Side-chain swaps in a nanobody against a Bacilli RNA pyrophosphohydrolase

The starting design was a nanobody modelled with all three CDR loops and part of its framework against an RNA pyrophosphohydrolase from Bacilli. All structures and changes in binding described here were computed, not measured in the lab.

Target sequence: MKEYRQNVAAIILNKENKIWLAKRADGMNWGFPQGGIEAGENPESAIIRELSEEIGTKNFEIIGQYPGTLKYDFPKDMKFPTWTYAGQEQHYFLVRLDEQAKIDLESHPEEIEFSSYQFLSLTEILKIDFGFKS

Starting nanobody: EVQLVESGGGVVQPGGSLRLSCAASGSWSGLIGLYWYRQAAGIERELIATIFDDGSTDYVDSVKGRFTISRDNSENTMYLQMNSLRAEDTGLYYCAALYQEIFGQEAYWGQGTLVTVSS

The two are predicted to dock like this:
């Protein structure tokens, strides 16, 4: 049975149901807030911690969770043969910011994840060139 | 997009030590893990050490207890401390990084730095 490193990620909506999308700290690639689940956490507690760390607020509500997960196996040459983890497994949450929420990307200045952000409609997101090779 | 540059290679006697560095051009936002590989002449590249975003590490048996992988987030730099070097450690040492992207994973590779262990 394959084991996966457990990870969480969030799709964040504002009050107008636009989607939060950010540039990573180097300004090069787009991303959603995401991170690993730590010892003693369940997925909900992990995403609450990750959002506080990455966007600087706890003023939001988890309004849903995708019922499945996204699994990403590590490339064959980027894992040891005896290592138990096959890759990462992401649990996705749908989150709505409270009206009073204040985003602070620099609240944890030693661990800044994002350099900028936007709230975009789905149509606007579909027009973005994410720069993937696949 | 992310560029990785290794440094710190050189010539050292058996039993000696070297510290390799891998500097990243971008941030480690979205990073899954950082990796060191080595490649001796005529042999396939071998994964020797990994440090993940949560700080956990793993090593191939032949370097356990001698090599230590570490990272400095403030300088976007990973290190490999190599102690008790042996002739069989001679080779080209590469760093690599694996990132979690919105739609998949992306790996980036350095060009390598040469380590020669000879008396």
């Amino acid at each position: 049975m394959k084991e996966y490193r457990q990870n969480v990620a969030a799709i964040i909506l504002n009050k107008e149901n636009k989607i939060w999308l950010a540039k990573r700290a180097d300004g090069m690639n787009w991303g959603f807030p995401q991170g690993g689940i730590e010892a003693g956490e369940n997925p909900e507690s992990a995403i609450i911690r990750e959002l506080s760390e990455e966007i600087g607020t706890k003023n939001f509500e988890i309004i849903g969770q995708y019922p499945g997960t996204l699994k990403y196996d590590f490339p064959k040459d980027m894992k040891f043969p005896t290592w138990t983890y096959a890759g990462q497994e992401q649990h996705y949450f749908l989150v709505r910011l409270d009206e009073q929420a204040k985003i602070d990307l620099e609240s944890h200045p030693e661990e800044i994840e994002f350099s900028s952000y936007q709230f975009l409609s789905l149509t606007e997101i579909l027009k973005i060139d994410f720069g993937f090779k696949s | 997009e992310v560029q990785l540059v290794e440094s710190g290679g050189g010539v050292v006697q058996p039993g000696g030590s070297l510290r390799l560095s891998c500097a990243a051009s971008g941030s480690w936002s979205g990073l899954i893990g950082l990796y060191w590989y080595r490649q001796a002449a005529g042999i396939e590249r071998e994964l020797i050490a990994t440090i993940f975003d949560d700080g956990s590490t793993d090593y191939v048996d032949s370097v356990k207890g001698r090599f230590t992988i570490s990272r400095d987030n403030s300088e976007n730099t990973m290190y490999l401390q190599m102690n008790s070097l042996r002739a069989e450690d001679t080779g080209l040492y590469y760093c690599a990084a694996l990132y979690q992207e919105i739609f998949g994973q992306e790996a980036y590779w350095g060009q390598g730095t040469l380590v020669t262990v000879s008396s």

Numbering runs sequentially along each chain, not by an antibody scheme. In CDR1, Ser29 hydrogen-bonded to the target's Arg24 and Glu113, while Ile32 lay against target Phe74 and Gln88. The nanobody's Tyr35, Tyr37, Arg45 and Leu47 met the target loop from Asp77 to Phe80. In CDR2, Asp53 and Asp54 formed salt bridges with target Arg5. In CDR3, Leu98 rested on the target's Phe74, Pro75 and Met78, while Ile102 and Phe103 reached an aromatic patch formed by target Trp30, Phe32, Phe130 and Phe132. Each step was made on the best design so far, called the parent, and compared with it.

1. S56R+Q105M gave a predicted gain and became the parent. In CDR3, Gln105 had touched the target's Tyr72 and hydrogen-bonded to its backbone. Methionine gave up that bond but lay along target Tyr72, Asp73, Phe74 and Gln88. In CDR2, Arg56 replaced a serine without a steady partner and brought a like charge near target Arg5. Elsewhere, the salt bridge from Arg45 to target Asp77 was lost. The methionine's broader packing seemed the likelier benefit, although the swaps were not separated.

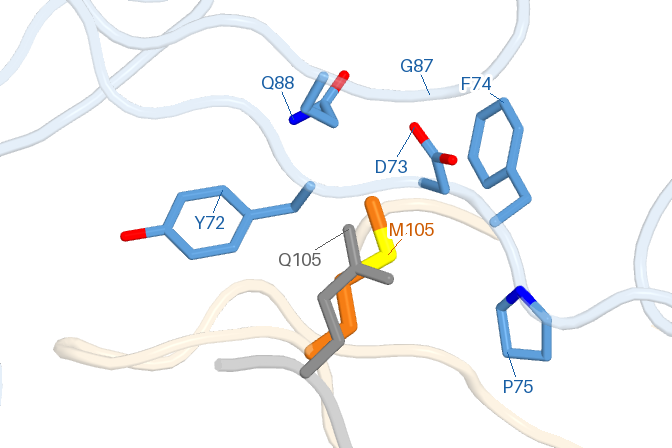
Q105M beside the target's Tyr72, Asp73, Phe74 and Gln88, with the old side chain gray, the new one orange and target residues blue. Dashes in these pictures mark polar contacts in a single prediction; the text follows the consensus of the predictions, so the two can differ.

2. S27F left predicted binding essentially unchanged, and the parent stayed. The CDR1 serine had rested on the target's Ala25, whereas phenylalanine only grazed target Ile112. Neighbouring Trp28 picked up contacts with target Arg24 and Ala25, perhaps compensating.

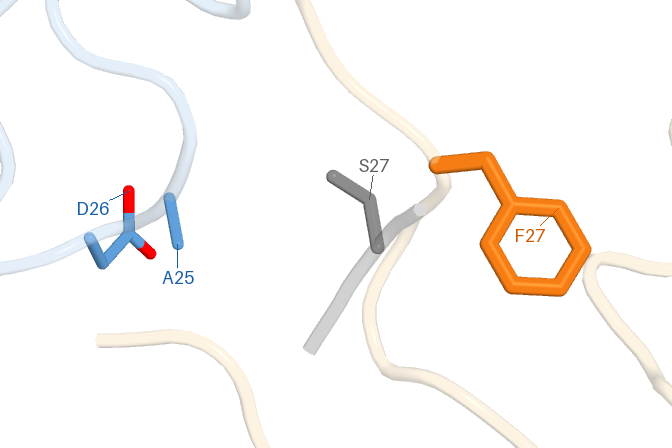
S27F with the target's Ala25 and Asp26.

3. G30L+Y35L produced a large predicted loss and was dropped. Gly30 had sat lightly by the target's Arg24, Gln34 and Glu113, but the nanobody shifted and Leu30 met target Phe32, Leu70 and Tyr92. Leu35 lost the tyrosine's packing and hydrogen bond with target Met78, and Ser29 lost its bonds to target Glu113. Added bulk at 30, the missing tyrosine or both may have unseated CDR1.

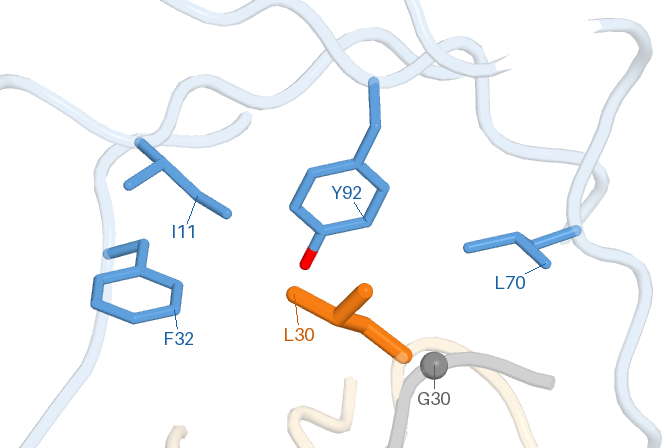
G30L near the target's Phe32, Leu70 and Tyr92, with the old binder laid onto the new pose.

4. S29W had a neutral predicted effect and was not kept. Serine had hydrogen-bonded to both the side chain and the backbone of the target's Glu113. Tryptophan instead spread over target Arg24, Gly31 to Gln34, Glu113 and Phe114, with its backbone bonded to that arginine. The wider contact apparently only repaid the lost polar bonds.

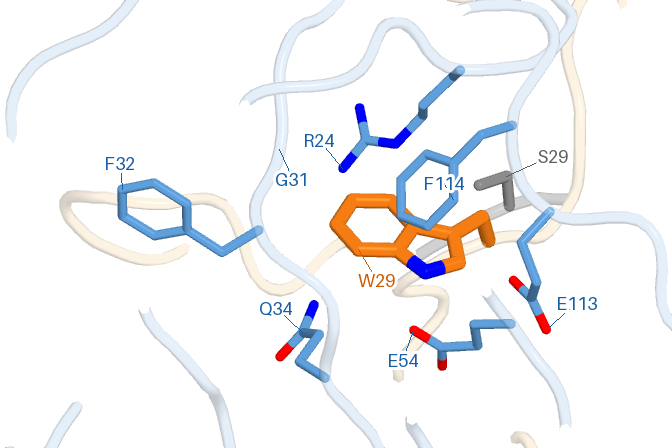
S29W among the target's Arg24, Phe32, Gln34, Glu113 and Phe114.

5. With S29Q, predicted binding was about level, so the parent stood. Glutamine bonded through its backbone to the target's Arg24 and Glu113, and its longer side chain reached the backbone of target Phe32. Meanwhile, Ile102 lost contact with target Trp30. Position 29 seemed to accept quite different side chains without rewarding them.

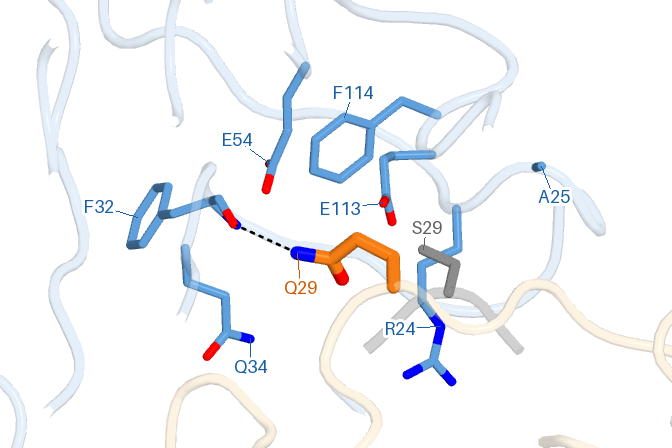
S29Q with the target's Arg24, Phe32, Glu113 and Phe114.

6. Y35L+D54Q+I102H was predicted to bind far more weakly and was discarded. Leu35 still touched the target's Met78 but had no hydroxyl to bond to its backbone. His102 made hydrogen bonds with target Phe32 and Tyr92, yet lost isoleucine's contacts with target Trp30 and Phe130. Position 54 only brushed target Arg5 before and after, which made the other two swaps the likelier causes.

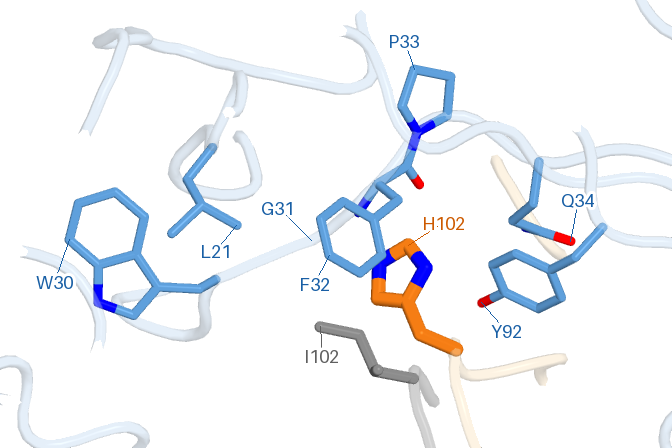
I102H beside the target's Trp30, Gly31, Phe32 and Tyr92.

7. F52T+Q100D+I102S reduced predicted binding, and the parent was retained. Phe52 had covered the target's Arg5, Phe74, Trp83 and Tyr85, while the smaller threonine scarcely reached that tryptophan. Asp100 hydrogen-bonded to target Asn7, Gln34 and Gln88 but gave up glutamine's packing against target Tyr72 and Gln90. Ser102 made the same bonds as the histidine before it and likewise left target Trp30 and Phe130. New polar bonds seemed a poor exchange for contact with these aromatic rings.

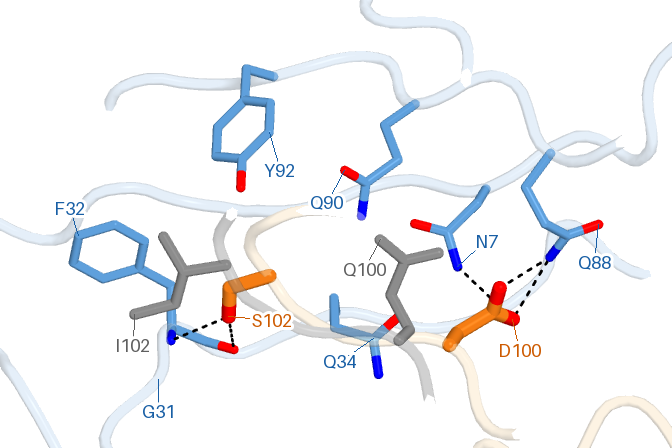
Q100D+I102S with the target's Asn7, Phe32, Gln34, Gln88 and Tyr92.

8. The predicted effect of S27F+E101Y+I102V was negative, and none of it was carried forward. Phe27 found no steady partner, and Tyr101 replaced a salt bridge to the target's Arg24 with simple packing. Val102 held target Gly31 and Phe32 but fell short of target Trp30 and Phe130. Since S27F alone had been neutral, suspicion fell on the CDR3 pair, and position 102 may have needed reach as well as hydrophobicity.

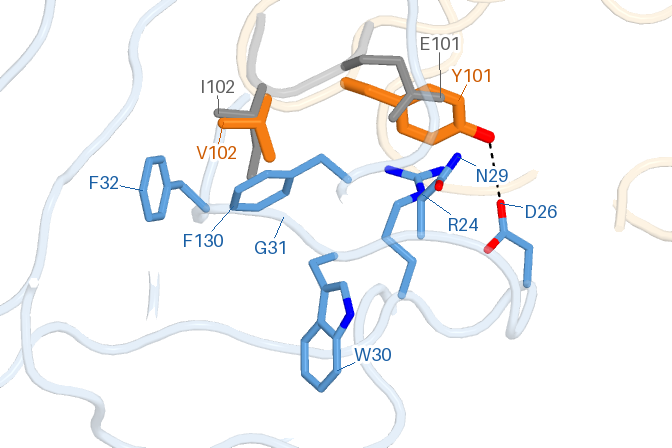
E101Y+I102V with the target's Arg24, Trp30, Gly31, Phe32 and Phe130.

9. I32Y brought a predicted loss and was set aside. Isoleucine had fitted against the target's Phe74 and Gln88. Tyrosine kept the first contact but traded the second for target Arg5. The disturbance reached the framework, where Tyr37 moved its hydrogen bond from the backbone of target Asp77 to that of Met78, and Leu47 left target Lys79. The ring was probably too bulky for this site.

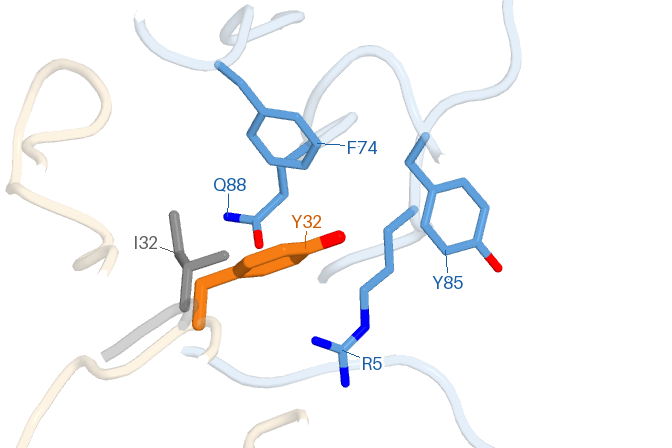
I32Y among the target's Arg5, Phe74, Tyr85 and Gln88.

10. G26Y+F103I+G104F was predicted to bind more weakly, leaving the parent in place. All three original residues had made only glancing contacts in the parent. Tyr26 now lay on the target's Asp26, and both Ile103 and Phe104 met target Phe132. These added contacts did not explain the loss, though replacing two glycines with large rings may have strained the loops.

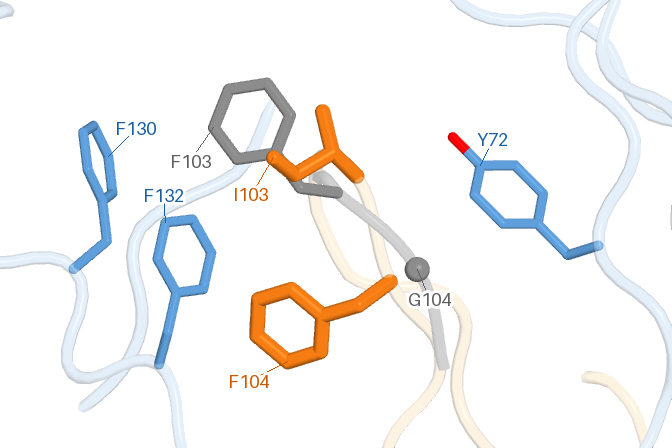
F103I+G104F beside the target's Tyr72, Phe130 and Phe132.

11. F52M improved predicted binding and gave the new parent. Methionine kept this CDR2 position against the target's Phe74 and Trp83 while releasing target Arg5 and Tyr85. In CDR3, Glu101 gained a hydrogen bond to target Asn29 and Met105 reached target Gly87, although Gln100 left target Tyr72. As a lone swap, F52M earned the credit. A flexible, sulfur-containing chain may have fitted the two aromatic rings better than a rigid phenyl group, while keeping the reach that threonine lacked.

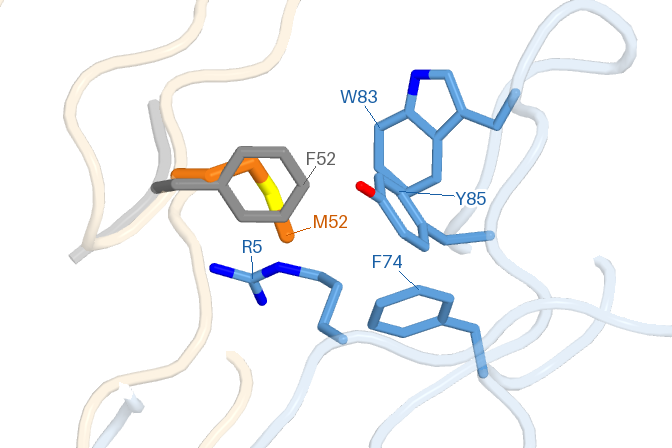
F52M with the target's Arg5, Phe74, Trp83 and Tyr85.

12. G30A+I32P greatly reduced predicted binding and was rejected. The nanobody moved on the target, with Ala30 touching target Glu113 and Ser29 losing its hold on that residue. Pro32 met target Arg5 instead of Phe74 and Gln88. Both swaps restricted the backbone, so a distorted CDR1 was a plausible cause.

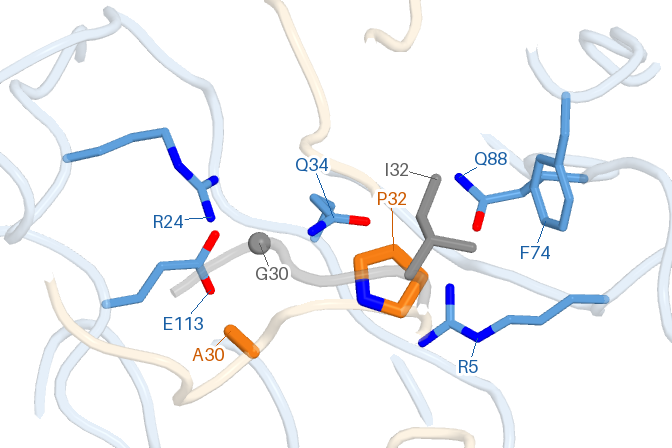
G30A+I32P with the target's Arg5, Phe74, Gln88 and Glu113.

13. A107E made no appreciable difference to predicted binding and was not adopted at this step. Like alanine, the CDR3 glutamate rested on the target's Met78, but it also placed a negative charge near target Asp77. Contacts from Glu101 to target Phe132 and from Met105 to target Gly87 lapsed. The position appeared tolerant even of a nearby like charge.

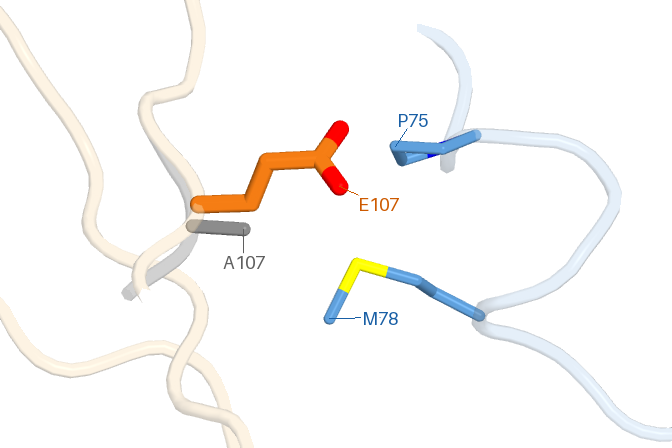
A107E beside the target's Pro75 and Met78.

14. E101R+G104S+A107E was predicted to bind more tightly, and all three swaps entered the parent. Gly104 had only skimmed the target's Tyr72, whereas serine settled against target Phe132. Arg101 lay on target Asn29, giving up the hydrogen bond there and replacing the salt bridge to target Arg24 with a like charge. That target arginine gained a hydrogen bond from Ser29, and Gln100 returned to target Tyr72. Glu107 sat as it had when neutral on its own, which pointed to position 101, position 104 or the combination. Charge pairing did not explain the gain.

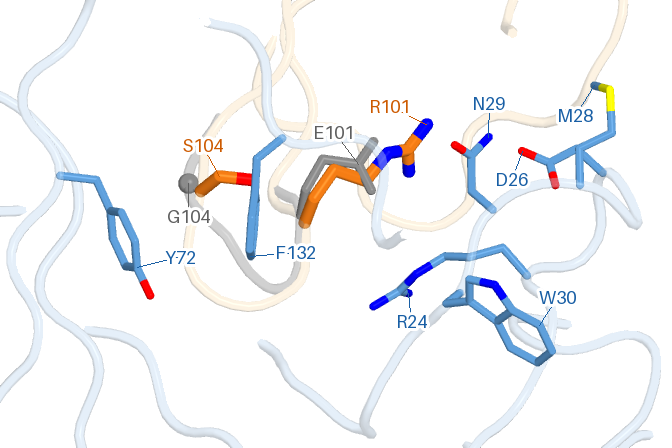
E101R+G104S with the target's Arg24, Asn29, Tyr72 and Phe132.

15. Y35F+E107L had a negative predicted effect and was not kept. Phe35 touched the target's Met78 and Phe80 but could not form tyrosine's hydrogen bond to the target backbone. Leu107 removed the like charge near target Asp77 and moved from target Met78 to Pro75, while Met52 lost target Phe74. Because position 107 had accepted both alanine and glutamate, the missing hydroxyl was the stronger suspect, though it was not tested alone.

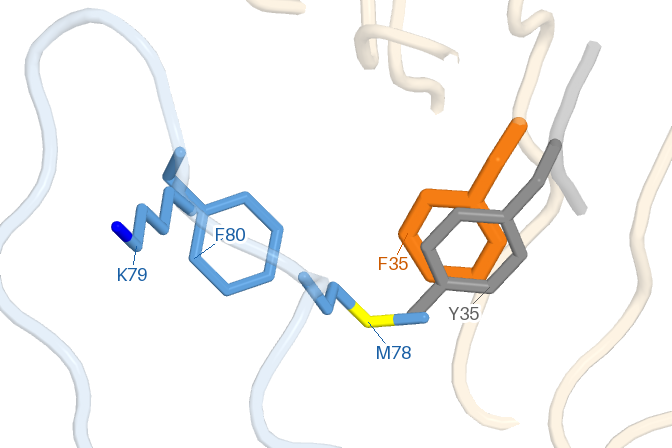
Y35F beside the target's Met78, Lys79 and Phe80.

16. R56S+R101E+S104G, which restored three starting residues, gave a predicted loss, and the parent stood. Glu101 regained its salt bridge with the target's Arg24, but Ser29 lost its hydrogen bond to that residue. Gly104 left target Phe132, and Gln100 left target Tyr72. Position 56 gave up only a faint contact with target Tyr85. This mirrored step 14 and supported Arg101 and Ser104 as a pair, without separating them or excluding a role for Arg56.

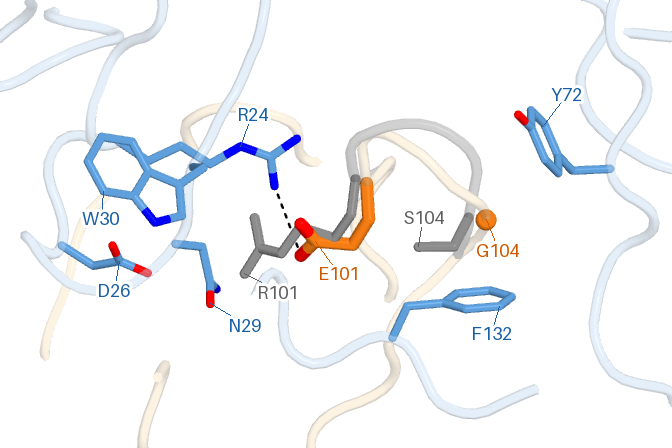
R101E+S104G with the target's Arg24, Asn29, Tyr72 and Phe132.

17. G30Y+Y35M+M105S led to a large predicted loss and was dropped. The pose changed, with Tyr30 lying on the target's Arg24 and Phe114 and Ser29 losing that arginine. Met35 touched target Met78 without the hydrogen bond. Ser105 kept target Tyr72 and Phe74 but lacked methionine's reach to target Asp73 and Gln88. Any of the three could have contributed, although a shifted pose had now accompanied every replacement of Gly30.

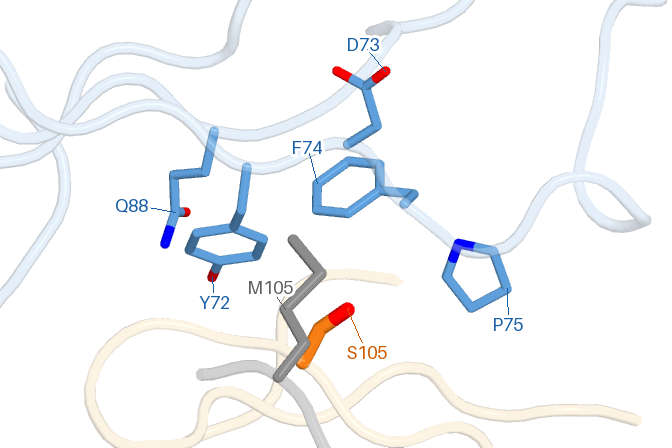
M105S with the target's Tyr72, Asp73, Phe74 and Gln88.

The best design was the one from step 14, carrying F52M+S56R+E101R+G104S+Q105M+A107E. It was predicted to bind far more tightly than the start, and its interface was modelled with confidence.

Final nanobody: EVQLVESGGGVVQPGGSLRLSCAASGSWSGLIGLYWYRQAAGIERELIATIMDDGRTDYVDSVKGRFTISRDNSENTMYLQMNSLRAEDTGLYYCAALYQRIFSMEEYWGQGTLVTVSS

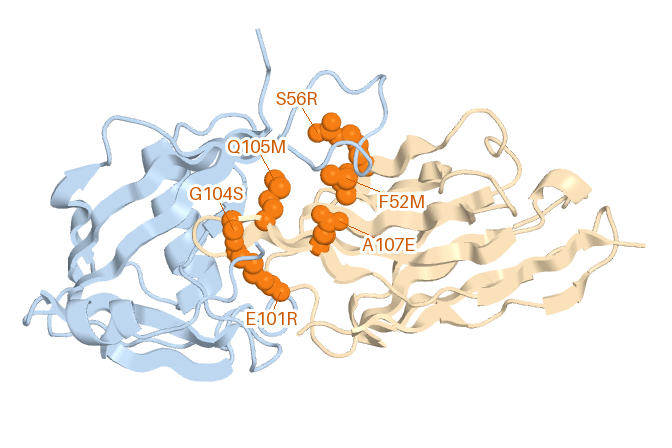
The whole final complex, with the target pale blue, the nanobody pale orange and the side chains that differ from the start as orange spheres.

Overall, the predictions favored hydrophobic side chains of suitable length on two aromatic regions of the target. The region around target Tyr72, Phe74 and Trp83 was covered by the nanobody's Ile32, Met52, Leu98 and Met105. Single swaps supported isoleucine over tyrosine at 32 and methionine over phenylalanine at 52, so an aromatic surface did not necessarily call for an aromatic partner. The patch at target Trp30, Phe32 and Phe130 was best served by Ile102. Every design with a shorter or more polar residue there lost predicted binding, though each carried other swaps too.

The predictions also favored keeping Gly30 and Tyr35, the latter for its apparent role as a hydrogen-bond anchor on the backbone of target Met78. That evidence likewise came from combined swaps, as did the preference for Arg101 with Ser104. Salt bridges from Asp53 and Asp54 to target Arg5, and from Arg45 to target Asp77, were present in the final model but were never tested individually. Nanobody positions 27, 29 and 107 tolerated the single swaps tried. The changes to avoid, on these predictions, were adding a side chain at 30, placing tyrosine or proline at 32, removing the hydroxyl at 35, and trading hydrophobic reach at 102 for extra hydrogen bonds.